Q: The binder covers a helix, a short strand and nearby loops on its target, a polymerase beta nucleotidyltransferase domain-containing protein from unclassified Candidatus Latescibacteria.

Target sequence: MRPLEDYIAYWKQQAVKQVNVDVDIRDRATREARQLAGVLAQTYSAKKVYLFGSLARKDTRFAGTSDIDLVVEGLPPDCFYEALGDLLTRSDFMVDLKPLEGLCEPLRSRIGREGILLYG

Starting minibinder sequence: MRKLTREERRRNRRKFRHMVRKYRRFRRQGINYSSEEVKRVLVRFLEENGPDPELIELLEEVLAE

Predicted complex (target, then binder):
């Protein structure tokens, strides 16, 4: 019997499975983020939508408990909570929505450098 | 209306609490959205995603603010 070799093989297989799961989650969240940007644009008349945070950066881990971070430009203020609730109901992920107009430096500049433009 | 799984209930609680925290943060910053808009959104979320006694209690707290 080779229990040490079997144990090592099991844990190597689990590590590969976890990497594949992480890639699948990131792909799903990215597709969902694009769909949510479409909702903000078409239903709520947002002018621009940026993806930000861990999903926008390749050097970070994105897990099922991570947030889809969206920054929106030109969302009418009286629509904000309605839009947030709609996105959260549609999404399998947690969604954080921030109006660009309410951001201060240095975060506003970081959106321009690190963000991915999804609409606009 | 089907029965929610344990994981779905946990996710709904996290989302609802997130909306409440965002409202309270904006109020603290002087950015006030109408209480009617916040109330409507929070009630609709519970109707669409399933009521939860813990979240109903939190809703009552928000409505009293």
């Amino acid at each position: 019997m080779r229990p040490l070799e079997d144990y090592i093989a099991y844990w190597k297989q689990q590590a590969v499975k976890q990497v594949n799961v992480d890639v699948d989650i990131r792909d799903r969240a990215t597709r969902e983020a694009r769909q949510l940007a479409g909702v903000l644009a078409q239903t709520y008349s947002a002018k621009k939508v940026y993806l930000f945070g861990s999903l926008a950066r390749k050097d970070t881990r994105f897990a099922g408990t991570s947030d889809i971070d969206l920054v929106v430009e030109g969302l009418p203020p009286d629509c904000f909570y309605e839009a947030l609730g709609d996105l959260l109901t549609r999404s399998d992920f947690m969604v954080d929505l921030k109006p660009l107009e309410g951001l201060c430096e240095p975060l506003r500049s970081r959106i321009g450098r690190e963000g991915i433009l999804l609409y606009g | 209306m089907r029965k929610l799984t344990r994981e779905e209930r946990r996710r709904n609680r996290r989302k609802f609490r997130h909306m409440v925290r965002k409202y309270r943060r904006f109020r603290r910053q002087g950015i006030n959205y109408s209480s009617e808009e916040v109330k409507r959104v929070l009630v609709r979320f519970l109707e669409e995603n399933g009521p939860d006694p813990e979240l109903i209690e939190l809703l009552e707290e928000v409505l009293a603010e």

How do they meet?

A: Two binder helices and the loop between them lie against the target's Phe80, Tyr81, Leu84, Leu88 and Met94, with salt bridges to its Asp67, Glu82 and Asp96. All structures and outcomes here are computed, not measured, and changes in binding reflect how a structure prediction model scores each variant's interface.

Q: Each substitution is in the binder and is compared with the running best, initially the starting design. What does p.Arg44Tyr do, in the second helix?

A: Arg44 forms a salt bridge with target Glu82. The design ranks lower. Tyrosine finds no steady partner, and losing the charge pair probably outweighs new contacts from binder Glu37.

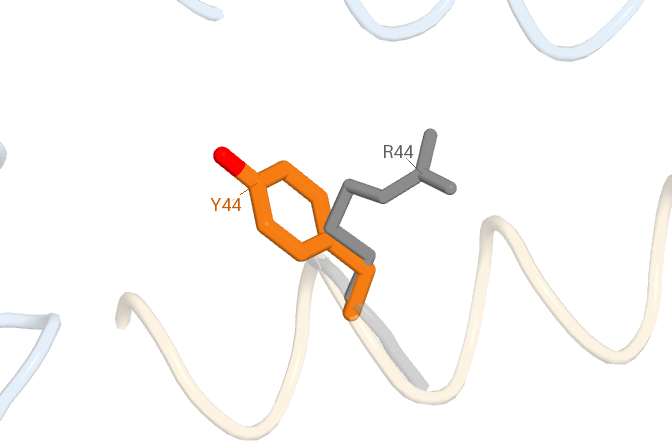
p.Arg44Tyr, with the old binder overlaid on the new pose: old side chain gray, new orange, and no target residue (blue in other close-ups) near enough to draw. The close-ups each come from a single predicted structure, whose polar contacts are dashed; only those that persist from model to model count as bonds in the text.

Q: And p.Lys15Glu, in the first helix?

A: Lys15 hydrogen-bonds to the backbone of target Leu88 and Ser91 and rests against Leu88 and Met94. The design is inferior by the score. Glutamate keeps only the Leu88 packing, presumably because it cannot donate hydrogen bonds to backbone carbonyls.

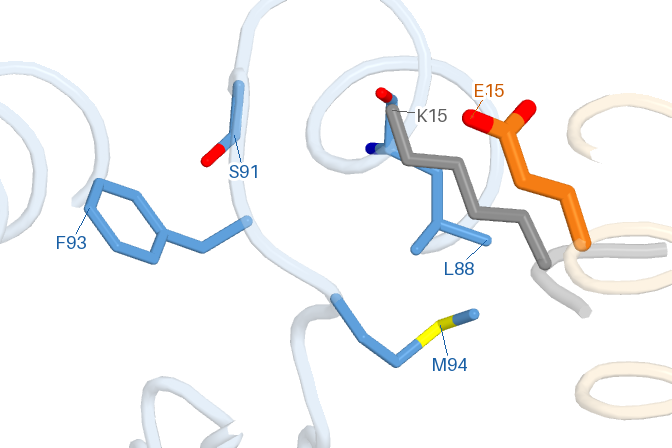
p.Lys15Glu with target Leu88, Ser91, Phe93 and Met94.

Q: What about p.Val38Gln, in the second helix?

A: Val38 leans on target Tyr81. The substitution is computed to be unfavorable. Glutamine still touches that ring, so the contacts leave the decline unexplained.

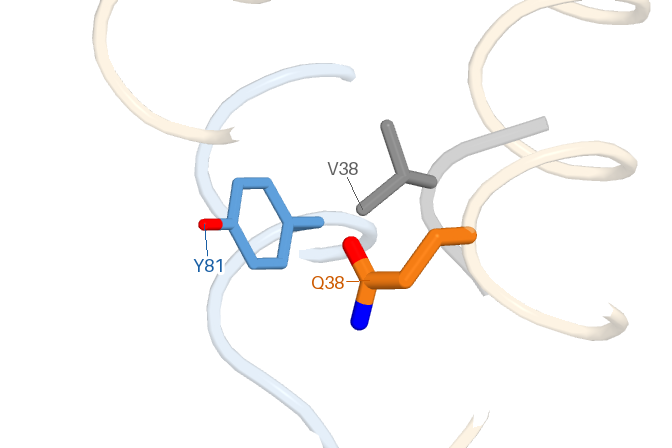
p.Val38Gln with target Tyr81.

Q: How does neighboring p.Glu37Trp fare?

A: Glu37 only grazes target Asp78 through Glu82. This design ranks lower. Tryptophan settles against Glu82, where its bulk may be awkward beside the target's salt-bridging side chain.

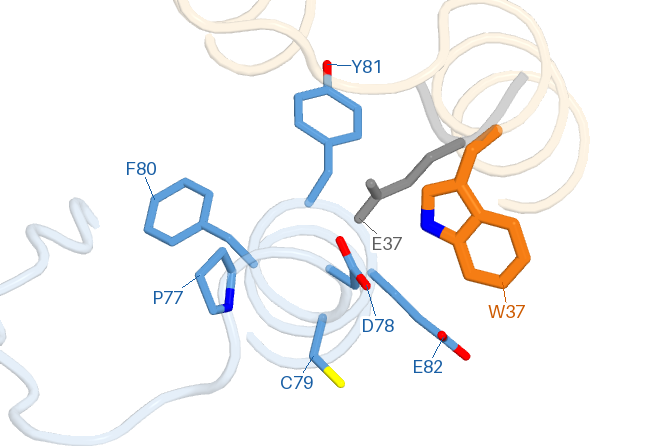
p.Glu37Trp with target Pro77 through Glu82.

Q: What happens with p.Arg14Lys, in the first helix?

A: Arg14 pairs with target Asp67 and lies against Met94. The design ranks about level, and the running best stays. Lysine loses the salt bridge and hardly reaches Met94, suggesting these contacts matter little here.

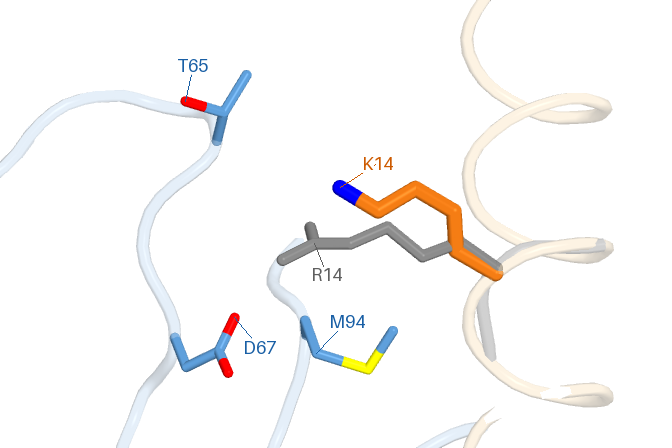
p.Arg14Lys with target Thr65, Asp67 and Met94.

Q: And p.Val38Ser?

A: This again replaces the valine beside target Tyr81. The score is essentially unchanged, so valine stays. Serine keeps the ring contact, which apparently does not require a hydrophobic side chain.

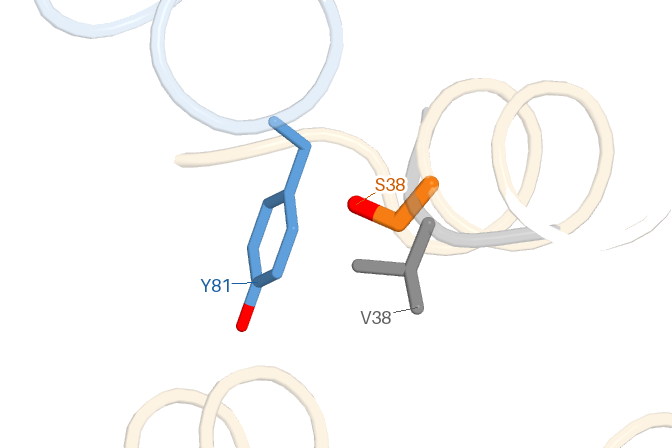
p.Val38Ser with target Tyr81.

Q: What does p.Met19Trp do, in the first helix?

A: Met19 nestles against target Leu84 and Leu88. The design is far inferior by the score. The model cannot place the binder with confidence; a rigid double ring may not fit where flexible methionine does.

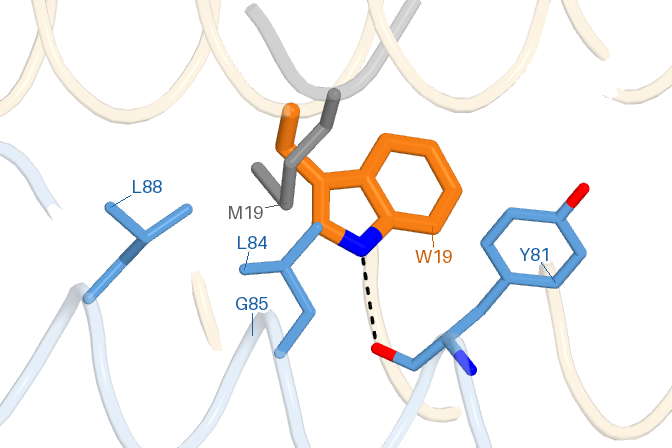
p.Met19Trp with target Tyr81, Leu84, Gly85 and Leu88.

Q: What about p.Met19Tyr?

A: Tyrosine replaces the same methionine against the target's two leucines. It is computed to be strongly unfavorable. Again no reliable binding arrangement emerges, suggesting even a single ring suits this spot poorly.

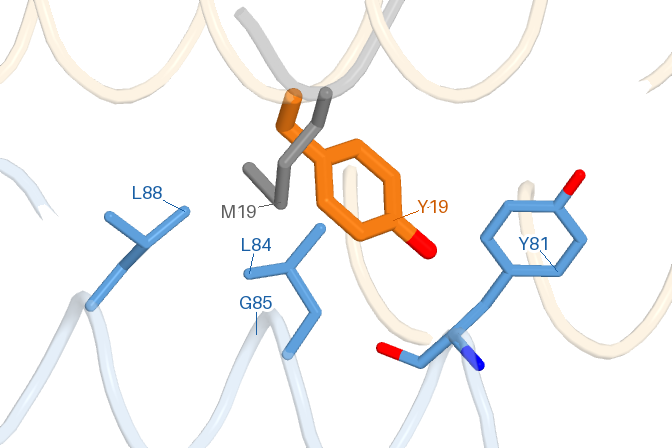
p.Met19Tyr with target Tyr81, Leu84, Gly85 and Leu88.

Q: A helical turn along, how does p.Tyr23Leu fare?

A: Tyr23 packs against target Tyr81 and hydrogen-bonds to it through the binder's backbone. The design ranks higher and becomes the running best. Leucine keeps the packing without the hydrogen bond. Binder Leu42 now reaches Tyr81, while Val38 leaves it and Tyr33 leaves target Phe80. The smaller side chain may let the binder settle better around Tyr81.

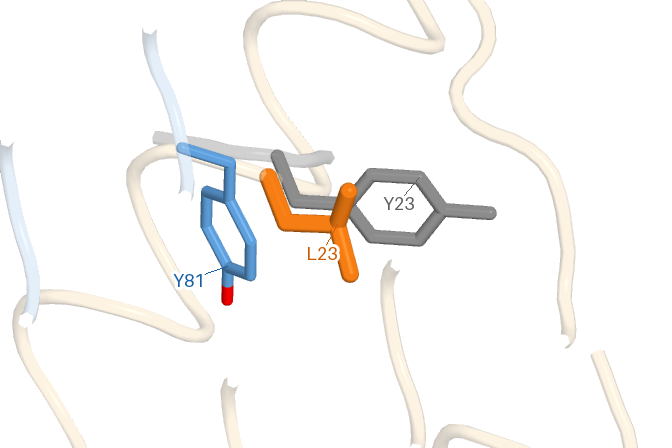
p.Tyr23Leu with target Tyr81.

Q: With Leu23 in place, what does p.Phe26Ile do?

A: Phe26, in the first helix, rests on target Phe80. The design ranks much lower. Its placement becomes uncertain, perhaps because short, branched isoleucine cannot replace the contact between aromatic rings.

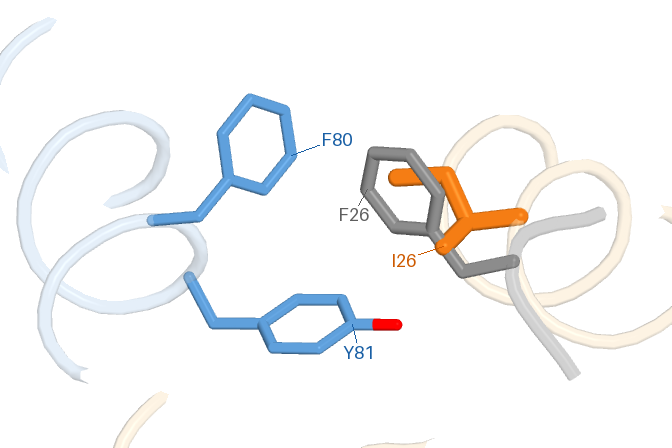
p.Phe26Ile with target Phe80 and Tyr81.

Q: And p.Glu37Ala?

A: Glu37 brushes target Asp78, Tyr81 and Glu82. The substitution is computed to be favorable and joins Leu23 in the running best. Alanine makes no lasting target contact, but binder Arg11 gains target Asp92 and Phe26 gains Tyr81, while some contacts fade, including Leu42 with Tyr81. A small, neutral residue may avoid both crowding and repulsion beside the target's acidic groups.

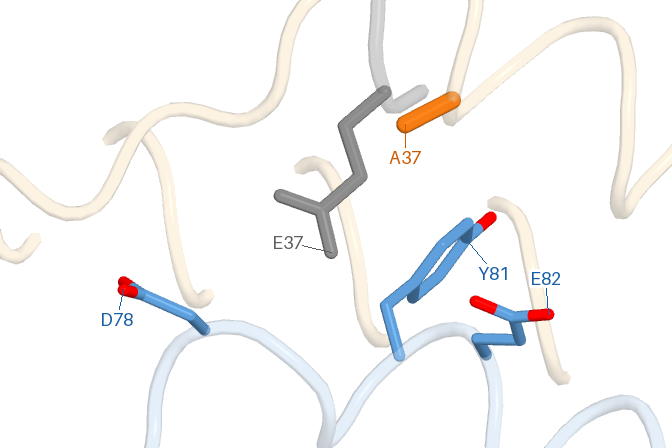
p.Glu37Ala with target Asp78, Tyr81 and Glu82.

Q: What happens with p.Leu23Tyr on this background?

A: Leu23 lies against target Tyr81, and this restores the original residue. The design is markedly inferior by the score. Tyrosine still touches Tyr81, but binder Arg40 loses its salt bridge to target Glu82, and Tyr33 its hydrogen bond to target Pro77. The larger ring seems to disturb the surrounding fit.

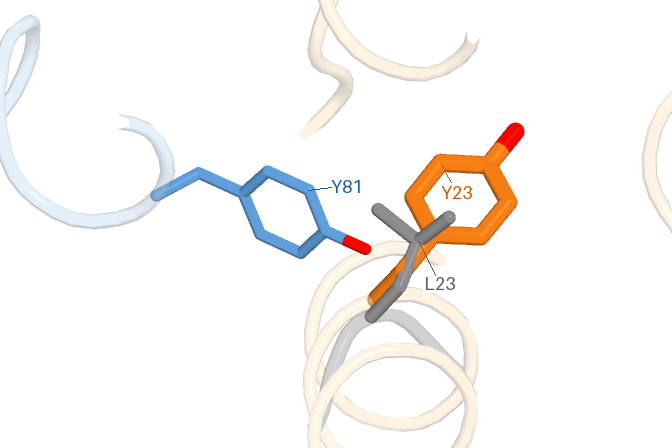
p.Leu23Tyr with target Tyr81.

Q: How about p.Lys15Met?

A: Lys15 still bonds to the backbone of target Leu88 and Ser91 and packs against Leu88 and Met94. This design ranks far lower, with no dependable placement on the target. Methionine has similar reach but, like glutamate, lacks the amino group, pointing to those hydrogen bonds as the likely requirement.

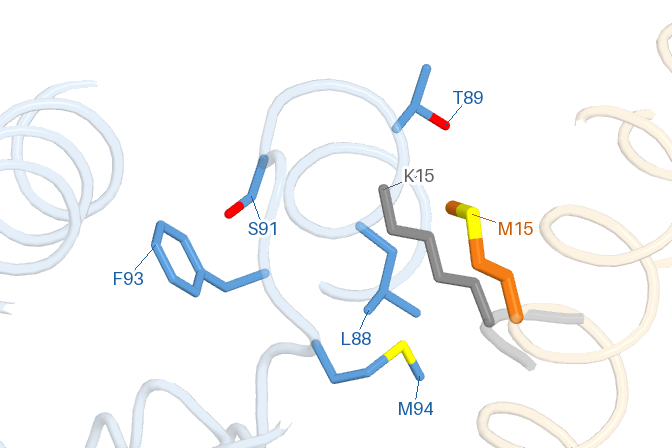
p.Lys15Met with target Leu88, Thr89, Ser91, Phe93 and Met94.

Q: And p.Met19Val?

A: Met19 now touches target Tyr81, Leu84, Gly85 and Leu88, and its backbone hydrogen-bonds to Tyr81. The substitution is computed to be highly unfavorable. The model is again unsure where the binder sits. Since smaller and larger replacements both fare badly, methionine's length and flexibility probably matter.

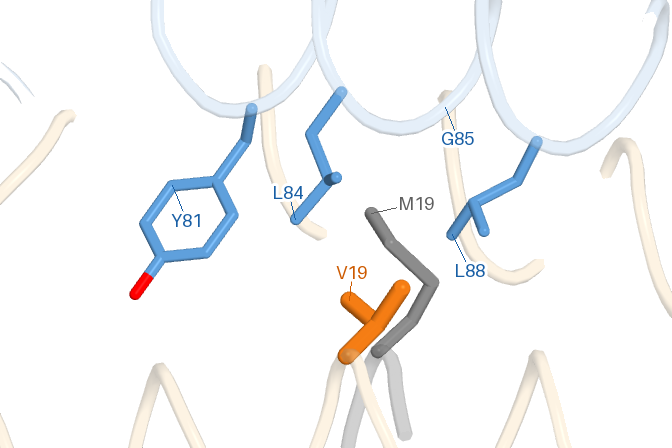
p.Met19Val with target Tyr81, Leu84, Gly85 and Leu88.

Q: What does p.Lys22Leu do, in the first helix?

A: Lys22 contacts target Leu84 and forms a salt bridge with Asp96. The design is superior by the score and becomes the running best. Leucine gives up the bridge and only skims Leu84. Binder Arg11 and Lys15 gain contacts with target Phe93, while Met19 loses Leu84 and Gly85. The benefit may come from this shift toward the target's loop.

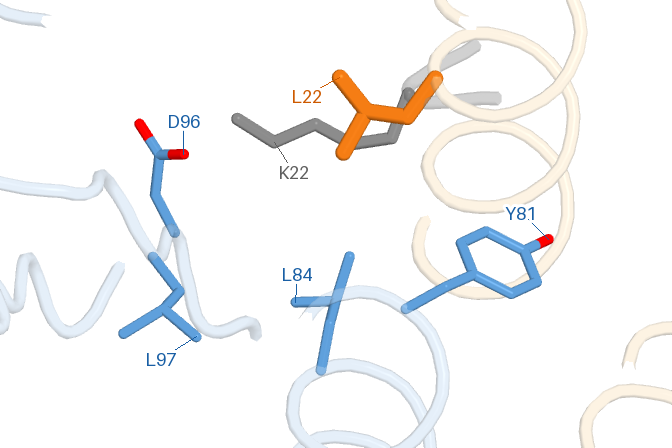
p.Lys22Leu with target Tyr81, Leu84, Asp96 and Leu97.

Q: What about p.Val38Ala?

A: By now Val38 has no consistent target contact. The design ranks much lower. Alanine touches target Tyr81, while distant binder Arg11 loses target Asp92 and Phe93. The binder may shift as a whole, though size alone is no explanation, since serine is tolerated on the starting background.

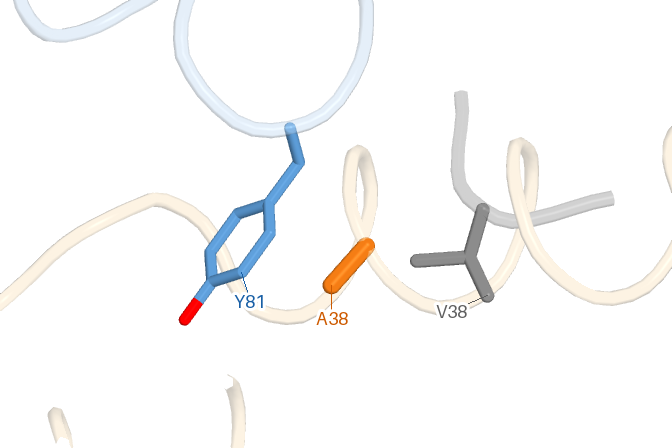
p.Val38Ala with target Tyr81.

Q: Which design is best overall?

A: The one carrying p.Lys22Leu, p.Tyr23Leu and p.Glu37Ala. It ranks far higher than the start, and its interface is predicted with confidence.

Final sequence: MRKLTREERRRNRRKFRHMVRLLRRFRRQGINYSSEAVKRVLVRFLEENGPDPELIELLEEVLAE

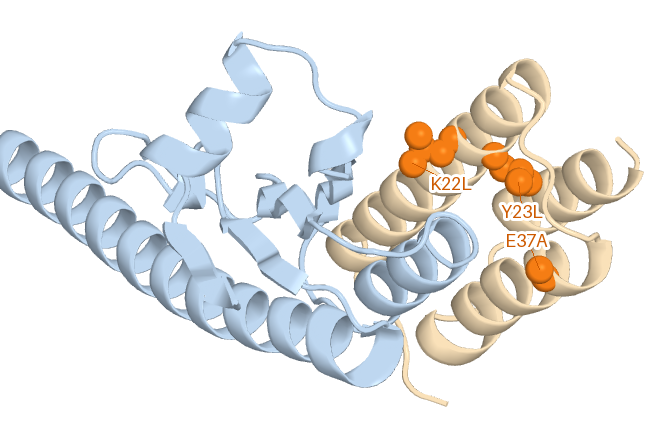
The final complex, with the target pale blue, the binder pale orange and the side chains changed by p.Lys22Leu, p.Tyr23Leu and p.Glu37Ala as orange spheres.

Q: What does this target want from a binder?

A: The predictions favor close, uncrowded packing along the target's helix: flexible methionine at binder position 19 against Tyr81 and Leu88, leucine at 23 against Tyr81, and an aromatic ring at 26 against Phe80 and Tyr81. Binder Tyr33, Val41 and Phe45 extend that surface, though their roles are untested.

They also favor lysine at binder position 15, donating hydrogen bonds to the backbone of target Leu88, Ser91 and Phe93, and arginine at 44, which initially pairs with target Glu82. Other salt bridges seem less important: lysine can replace binder Arg14, and leucine at 22 outranks a lysine paired with target Asp96.

Beside the target's Asp78 and Glu82, the predictions prefer small, neutral alanine at binder position 37 to glutamate or tryptophan. They argue against rings or valine at 19, tyrosine at 23, isoleucine at 26, losing the amino group at 15, and glutamine or alanine in place of binder Val38.